Editing a nanobody against a UPF0235 protein

The target was UPF0235 protein E3J72_14100 from a Planctomycetota bacterium.

Target sequence: MLEIRDSGRGIIIPVRATPGARRNAVLGLHGGRLKISVCAAPEGGKANKAVAGVLAKALRVRRSQVKLVTGETNRNKTFRVTGLTRDEIEARLNSL

Starting nanobody, numbered sequentially: EVQLVESGGGLVQAGGSLRLSCVASGISFRMRFMAWYRQPPGNERDWVATITAAETNYADSVKGRFTVSRDNAKNTLYLQMNSLEPEDTATYYCWDFAKSIWGQGTLVTVSS

Computed backbone of the complex, before any changes:
């Protein structure tokens, strides 16, 4: 189960990132985290920006609505999404 | 109320092929964002392949050998597995994102 939570300041989405992949895509689950692949190399900020972009596209929100919260150097990351409810996030991910 | 049931597993020699099926049931259930996972003996569950409305994606270890597909009229997800290797031995699970549910799994054993 994807472990989404409401932080009061936005919806927290746990992510497992796979950098250096052939495609930018939402792939499924990894241990309660949304599994996201990105082409960008694992070095610091490039992969993080790419993962945020994939998430924003999947949710159909602006990039500014998606912020990295934890895991800057870890494949296990969390992102805060503003401007959507928990139910809207789940519905948009389900429509992929 | 919503169930996924995998089938098609079994014992096969290396180099062989199997096709796994995952039948979905339930009122108003439609297959959209789905995936195959596998759990090798004594190991954690690993991602294998994903199918969405737009595309399919594969783990590097199975790319070129496995093909995910679905038949929405039959509410069935498939995994065609060719050129099987002993390292493919695992219990295979289908997964549905919308309902956050897993099937019970089907065992695939690849002998050398």
């Amino acid at each position: 189960m994807l472990e989404i939570r409401d932080s009061g300041r936005g919806i927290i989405i746990p992510v497992r990132a796979t950098p250096g992949a052939r495609r930018n895509a939402v792939l499924g689950l990894h241990g309660g985290r949304l599994k996201i692949s990105v082409c960008a190399a694992p070095e610091g900020g490039k992969a993080n920006k790419a993962v945020a972009g994939v998430l924003a596209k999947a949710l159909r929100v602006r990039r500014s609505q998606v912020k990295l919260v934890t895991g800057e150097t870890n494949r296990n990351k969390t992102f805060r999404v503003t401007g959507l409810t928990r139910d809207e996030i789940e519905a948009r991910l389900n429509s992929l | 109320e919503v169930q996924l049931v995998e089938s098609g597993g079994g014992l096969v020699q290396a180099g062989g092929s199997l096709r796994l099926s995952c039948v979905a049931s339930g009122i108003s259930f439609r297959m959209r964002f789905m995936a195959w996972y596998r759990q090798p003996p004594g190991n954690e569950r690993d991602w294998v392949a994903t199918i969405t409305a737009a595309e399919t994606n594969y783990a590097d270890s199975v790319k070129g050998r496995f093909t995910v597909s679905r038949d929405n009229a039959k509410n069935t997800l498939y995994l065609q597995m060719n050129s099987l290797e002993p390292e493919d031995t695992a219990t295979y699970y289908c997964w549905d994102f919308a309902k956050s549910i897993w099937g019970q799994g089907t065992l695939v054993t690849v002998s050398s």

All structures and binding changes here were computed predictions rather than measurements.

The first candidate made the binder edits A53R and F97Y. In CDR2, A53 had formed a backbone hydrogen bond with target L96, and in CDR3, F97 had rested against target L2, L34, L93 and N94. With these edits, predicted binding went up, and the candidate became the reference. R53 kept the bond and also packed against L96, while Y97 kept every contact except L34. The longer arginine may have covered more of the leucine, though neither edit was tested alone.

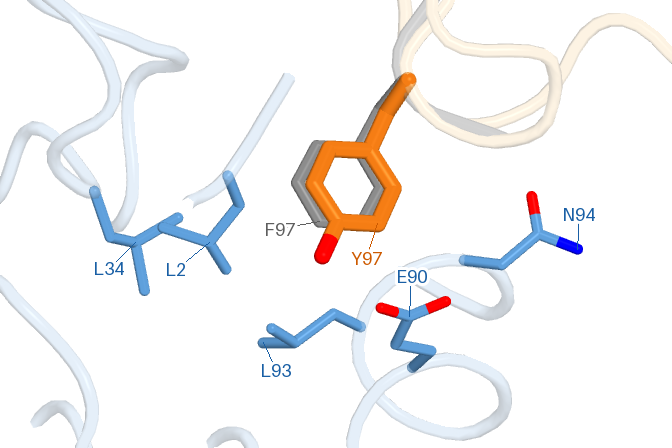
F97Y near target L2, L34, E90, L93 and N94, with the old side chain gray, the new one orange and target residues blue. Each close-up shows one of several predicted models, with close polar atoms joined by dashes; the description keeps to bonds found in a majority of the models.

The next candidate combined R53V with N57D, changing the binder's contacts with target L96 and L27 respectively. The pair likely disfavored complex formation strongly, and no reliable binding arrangement emerged. Valine may have covered L96 poorly, or aspartate's charge may have been costly beside a leucine.

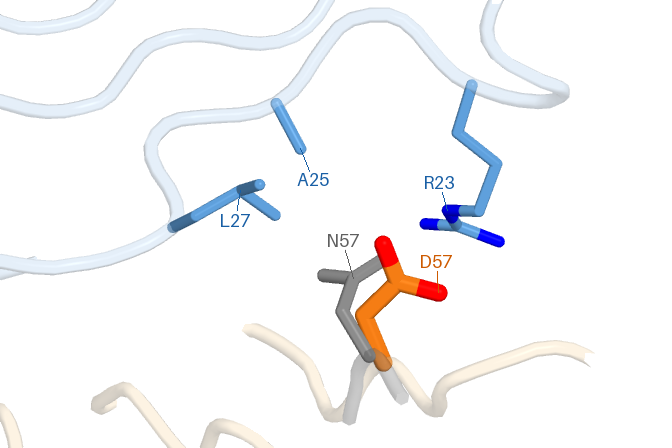
N57D near target R23, A25 and L27.

T52S, E55P and N57D all lay in CDR2, where T52 had touched target L96, E55 had formed a salt bridge with target R23, and N57 had met target L27. The target was predicted to be engaged far worse than by the reference, with no dependable placement. Proline could not supply the salt bridge, one plausible cause among several.

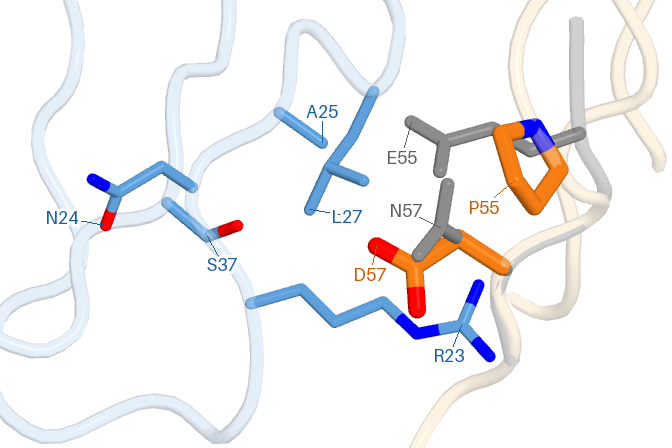
N57D and E55P overlaid on the reference pose, near target R23, N24, A25, L27 and S37.

R32K and R53Y altered a CDR1 arginine that grazed target N94 and S95, and the arginine against target L96. Predicted binding was severely impaired. K32 still only grazed the target, and Y53 kept the backbone bond but lost the packing on L96. Binder D60 also lost a salt bridge with target R22. These losses may together explain the drop.

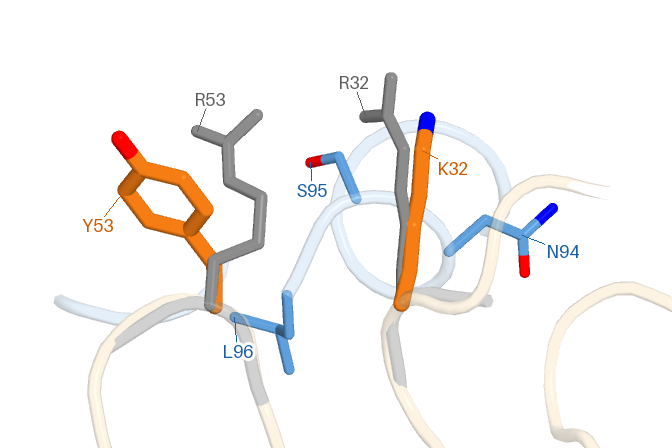
R53Y and R32K near target N94, S95 and L96.

Another candidate carried F33I, N57Y and Y97F. In CDR1, F33 had lain across target V26, L27, G28 and L96, while N57 had touched target L27 and Y97 had touched target L2, L93 and N94. Predicted binding went down sharply, and the complex could not be modelled with confidence. Position 97 merely regained its starting residue, so suspicion fell more on the other edits, particularly the loss of F33's broad, flat ring.

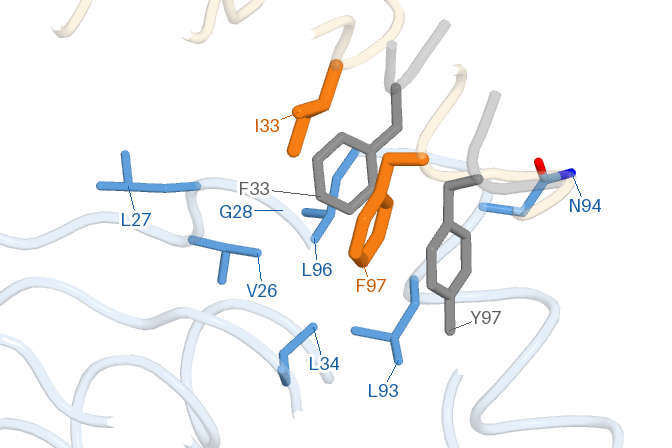
Y97F and F33I near target V26, L27, G28, L34, L93, N94 and L96.

F33H and T50W changed that same ring and a CDR2 threonine that packed on target L27 and hydrogen-bonded to its backbone. They likely disfavored complex formation heavily, leaving the binder's position uncertain. Histidine may have been too polar for the patch, and tryptophan too bulky for the threonine's place.

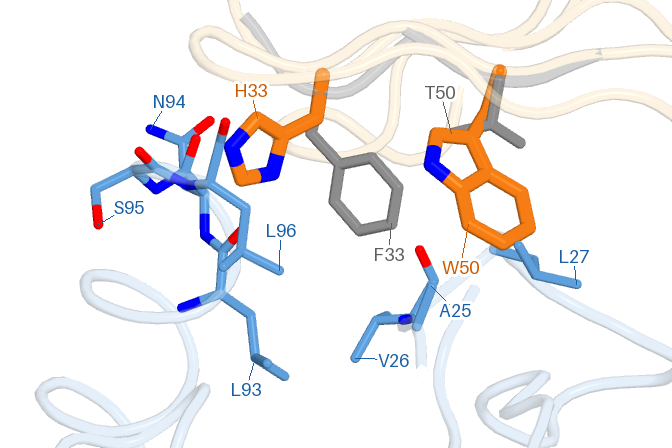
F33H and T50W overlaid on the reference pose, near target A25 to L27 and L93 to L96.

F33H was next paired with N57F, so both edited residues had been neighbors of target L27. Modelled engagement was far worse than with the reference, and no trustworthy arrangement was found. A polar ring at 33 was again a possible cause, although this candidate could not separate the edits.

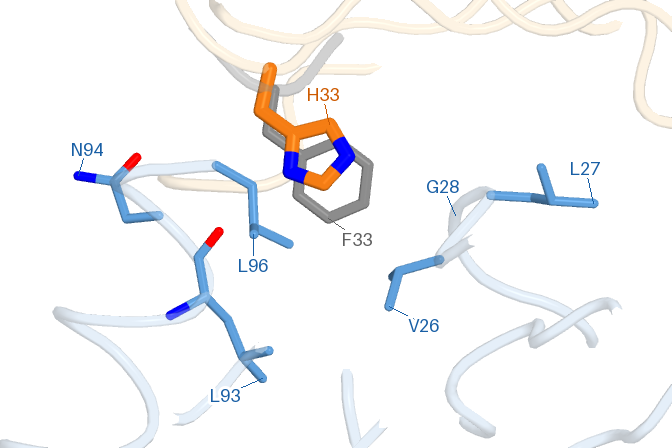
F33H overlaid on the reference pose, near target V26 to G28, L93, N94 and L96.

M31G and R32P in CDR1 came with A98G in CDR3. M31 had made no consistent contact, R32 had brushed target N94 and S95, and A98 had packed against target N94. Predicted binding was greatly improved, and this candidate became the reference. P32 packed on target S95 and L96, G31 lightly touched N94, and the backbones of binder G98 and R30 hydrogen-bonded to N94. Binder Y97 gained contact with target E90, although binder R53 now sat near the like charge of target R60. Smaller side chains and a rigid proline may have let the loops settle closer to the end of the target's last helix.

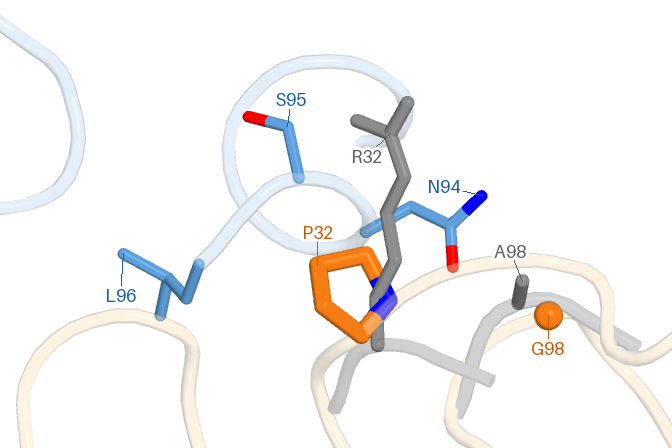
R32P and A98G near target N94, S95 and L96.

P32T and T52D replaced two binder residues that packed on target L96, with P32 also touching S95. Predicted binding fell steeply, with no reliable pose. Threonine may have loosened the loop, while aspartate would have put a negative charge near a leucine that also ends the chain in a carboxylate.

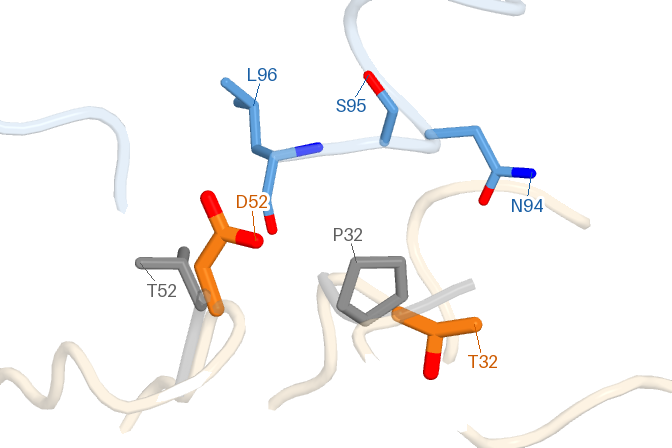
T52D and P32T overlaid on the reference pose, near target N94, S95 and L96.

R53P and N57S followed. Binder R53 had packed on target L96 and hydrogen-bonded to the backbones of S95 and L96, while N57 had touched target L27 and hydrogen-bonded to R23. The edits likely disfavored complex formation strongly, and the binder could not be placed confidently. Proline lacks a backbone NH and could have disrupted the pairing with L96, and serine may have been too short to reach R23.

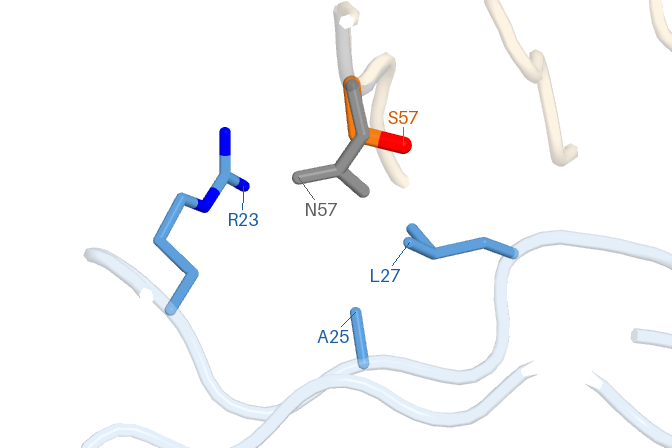
N57S overlaid on the reference pose, near target R23, A25 and L27.

R53W, W95V and Y97S changed that arginine and two CDR3 aromatics. W95 had covered target G28 and L29, and Y97 had touched target L2, L93 and N94 and hydrogen-bonded to E90. The target was predicted to be engaged far worse than by the reference, without a dependable complex. Shrinking both rings probably removed much of the buried surface.

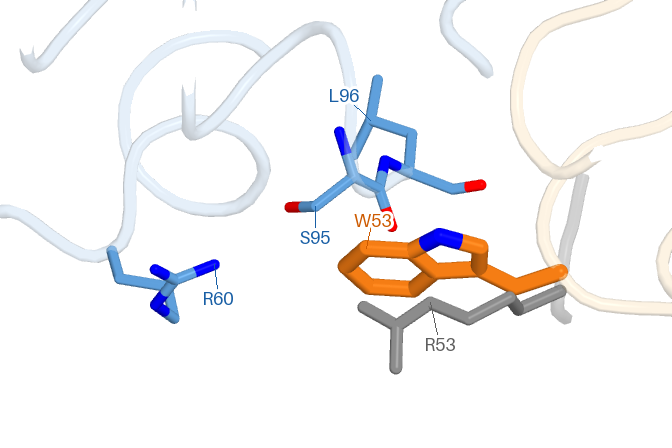
R53W overlaid on the reference pose, near target R60, S95 and L96.

R30S and N57F changed a CDR1 residue bonded through its backbone to target N94, and the asparagine beside target R23 and L27. Predicted binding was improved, and this candidate became the reference. S30 kept the backbone bond, and F57 traded a hydrogen bond for packing across target R23, A25 and L27. Binder R53 no longer sat near target R60 or packed on L96. Broader nonpolar contact and less repulsion may both have helped. Since N57F was tolerated here, F33H became the likelier culprit in their earlier pairing, although the surrounding sequence had changed.

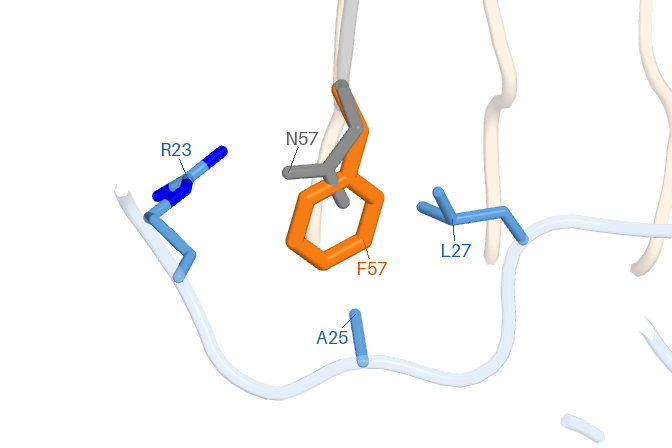
N57F near target R23, A25 and L27.

S30N and Y97I altered the serine bonded to target N94 and the tyrosine against target E90, L93 and N94. Predicted binding dropped sharply, and no confident arrangement remained. Position 30 had bonded through its backbone with either side chain, so losing the tyrosine's ring and its hydrogen bond to E90 seemed the likelier cause.

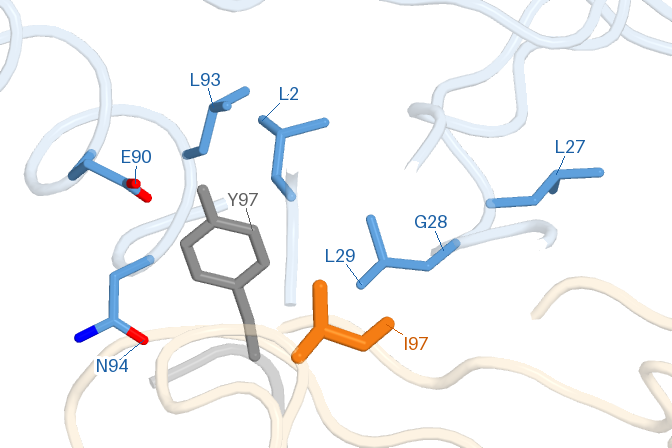
Y97I overlaid on the reference pose, near target L2, L27 to L29, E90, L93 and N94.

R53N, W95T and Y97Q changed the binder's contacts with target S95 and L96, with G28 and L29, and with the last helix, respectively. They likely disfavored complex formation heavily, leaving the pose unresolved. Smaller polar groups were probably poor substitutes for rings lying against leucines.

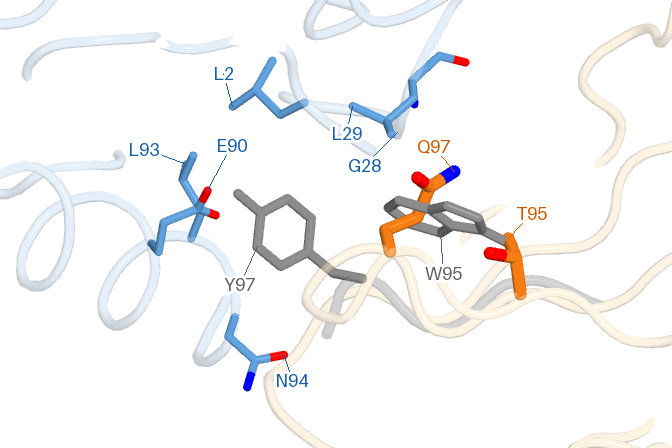
Y97Q and W95T overlaid on the reference pose, near target L2, G28, L29, E90, L93 and N94.

F57W and W95Q replaced the binder ring over target R23, A25 and L27 and the one over target G28 and L29. Modelled engagement was far worse than with the reference, with no credible placement. Glutamine may have left L29 poorly covered, or tryptophan may have crowded position 57.

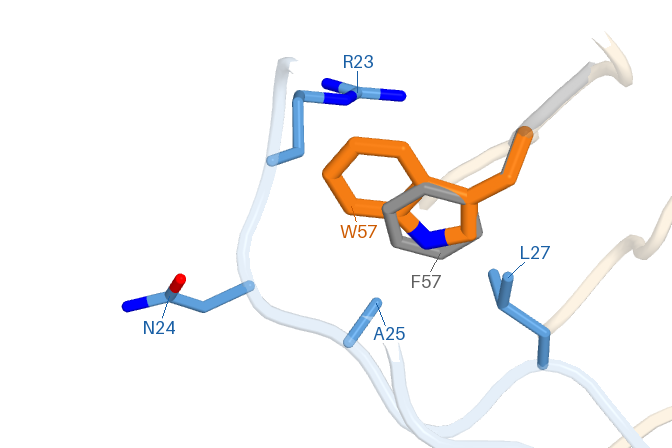
F57W overlaid on the reference pose, near target R23, N24, A25 and L27.

F33H and R53W changed the binder ring over target V26 to G28 and L96, and the arginine bonded to target S95 and L96. Predicted binding was severely impaired, and the model could not settle on a pose. Each edit had appeared in other poor candidates, so either a polar ring at 33 or a bulky one at 53 could have been responsible.

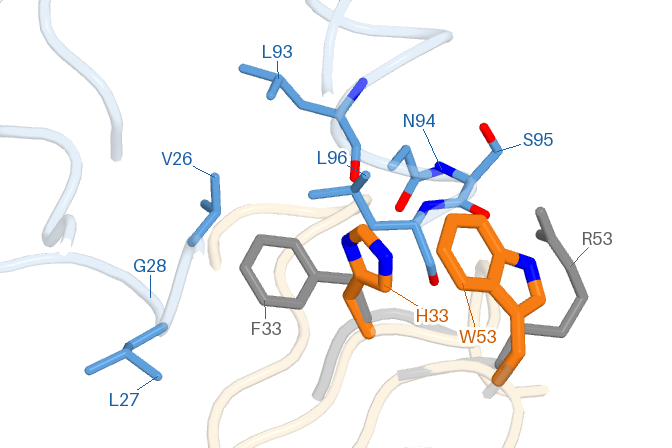
F33H and R53W overlaid on the reference pose, near target V26 to G28 and L93 to L96.

The best design was therefore the reference carrying R30S, M31G, R32P, A53R, N57F, F97Y and A98G. Its interface was modelled confidently, and its predicted binding was far better than at the start.

Final sequence: EVQLVESGGGLVQAGGSLRLSCVASGISFSGPFMAWYRQPPGNERDWVATITRAETFYADSVKGRFTVSRDNAKNTLYLQMNSLEPEDTATYYCWDYGKSIWGQGTLVTVSS

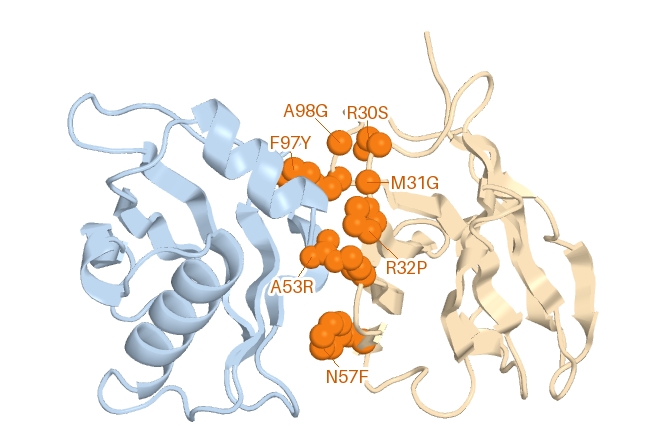
The final complex, with the target pale blue, the binder pale orange and the changed side chains as orange spheres.

The predictions favored a binder that covered the target's strand from A25 to L29 with aromatic side chains, namely F33, W47, F57 and W95, while binder Y37 and T50 hydrogen-bonded to the strand's backbone. At the target's C-terminal end, they favored binder Y97 against the helix, a compact S30, G31 and P32 loop along with G98, and T52 and R53 beside target L96. The acidic binder residues E55 and D60 paired with target R23 and R22.

The predictions argued against smaller or more polar replacements at binder positions 33, 95 and 97, aspartate at 52 or 57, proline at 53 or 55, and bulky rings at 50 or 53. Because every candidate combined edits, these preferences remained inferences about the individual positions.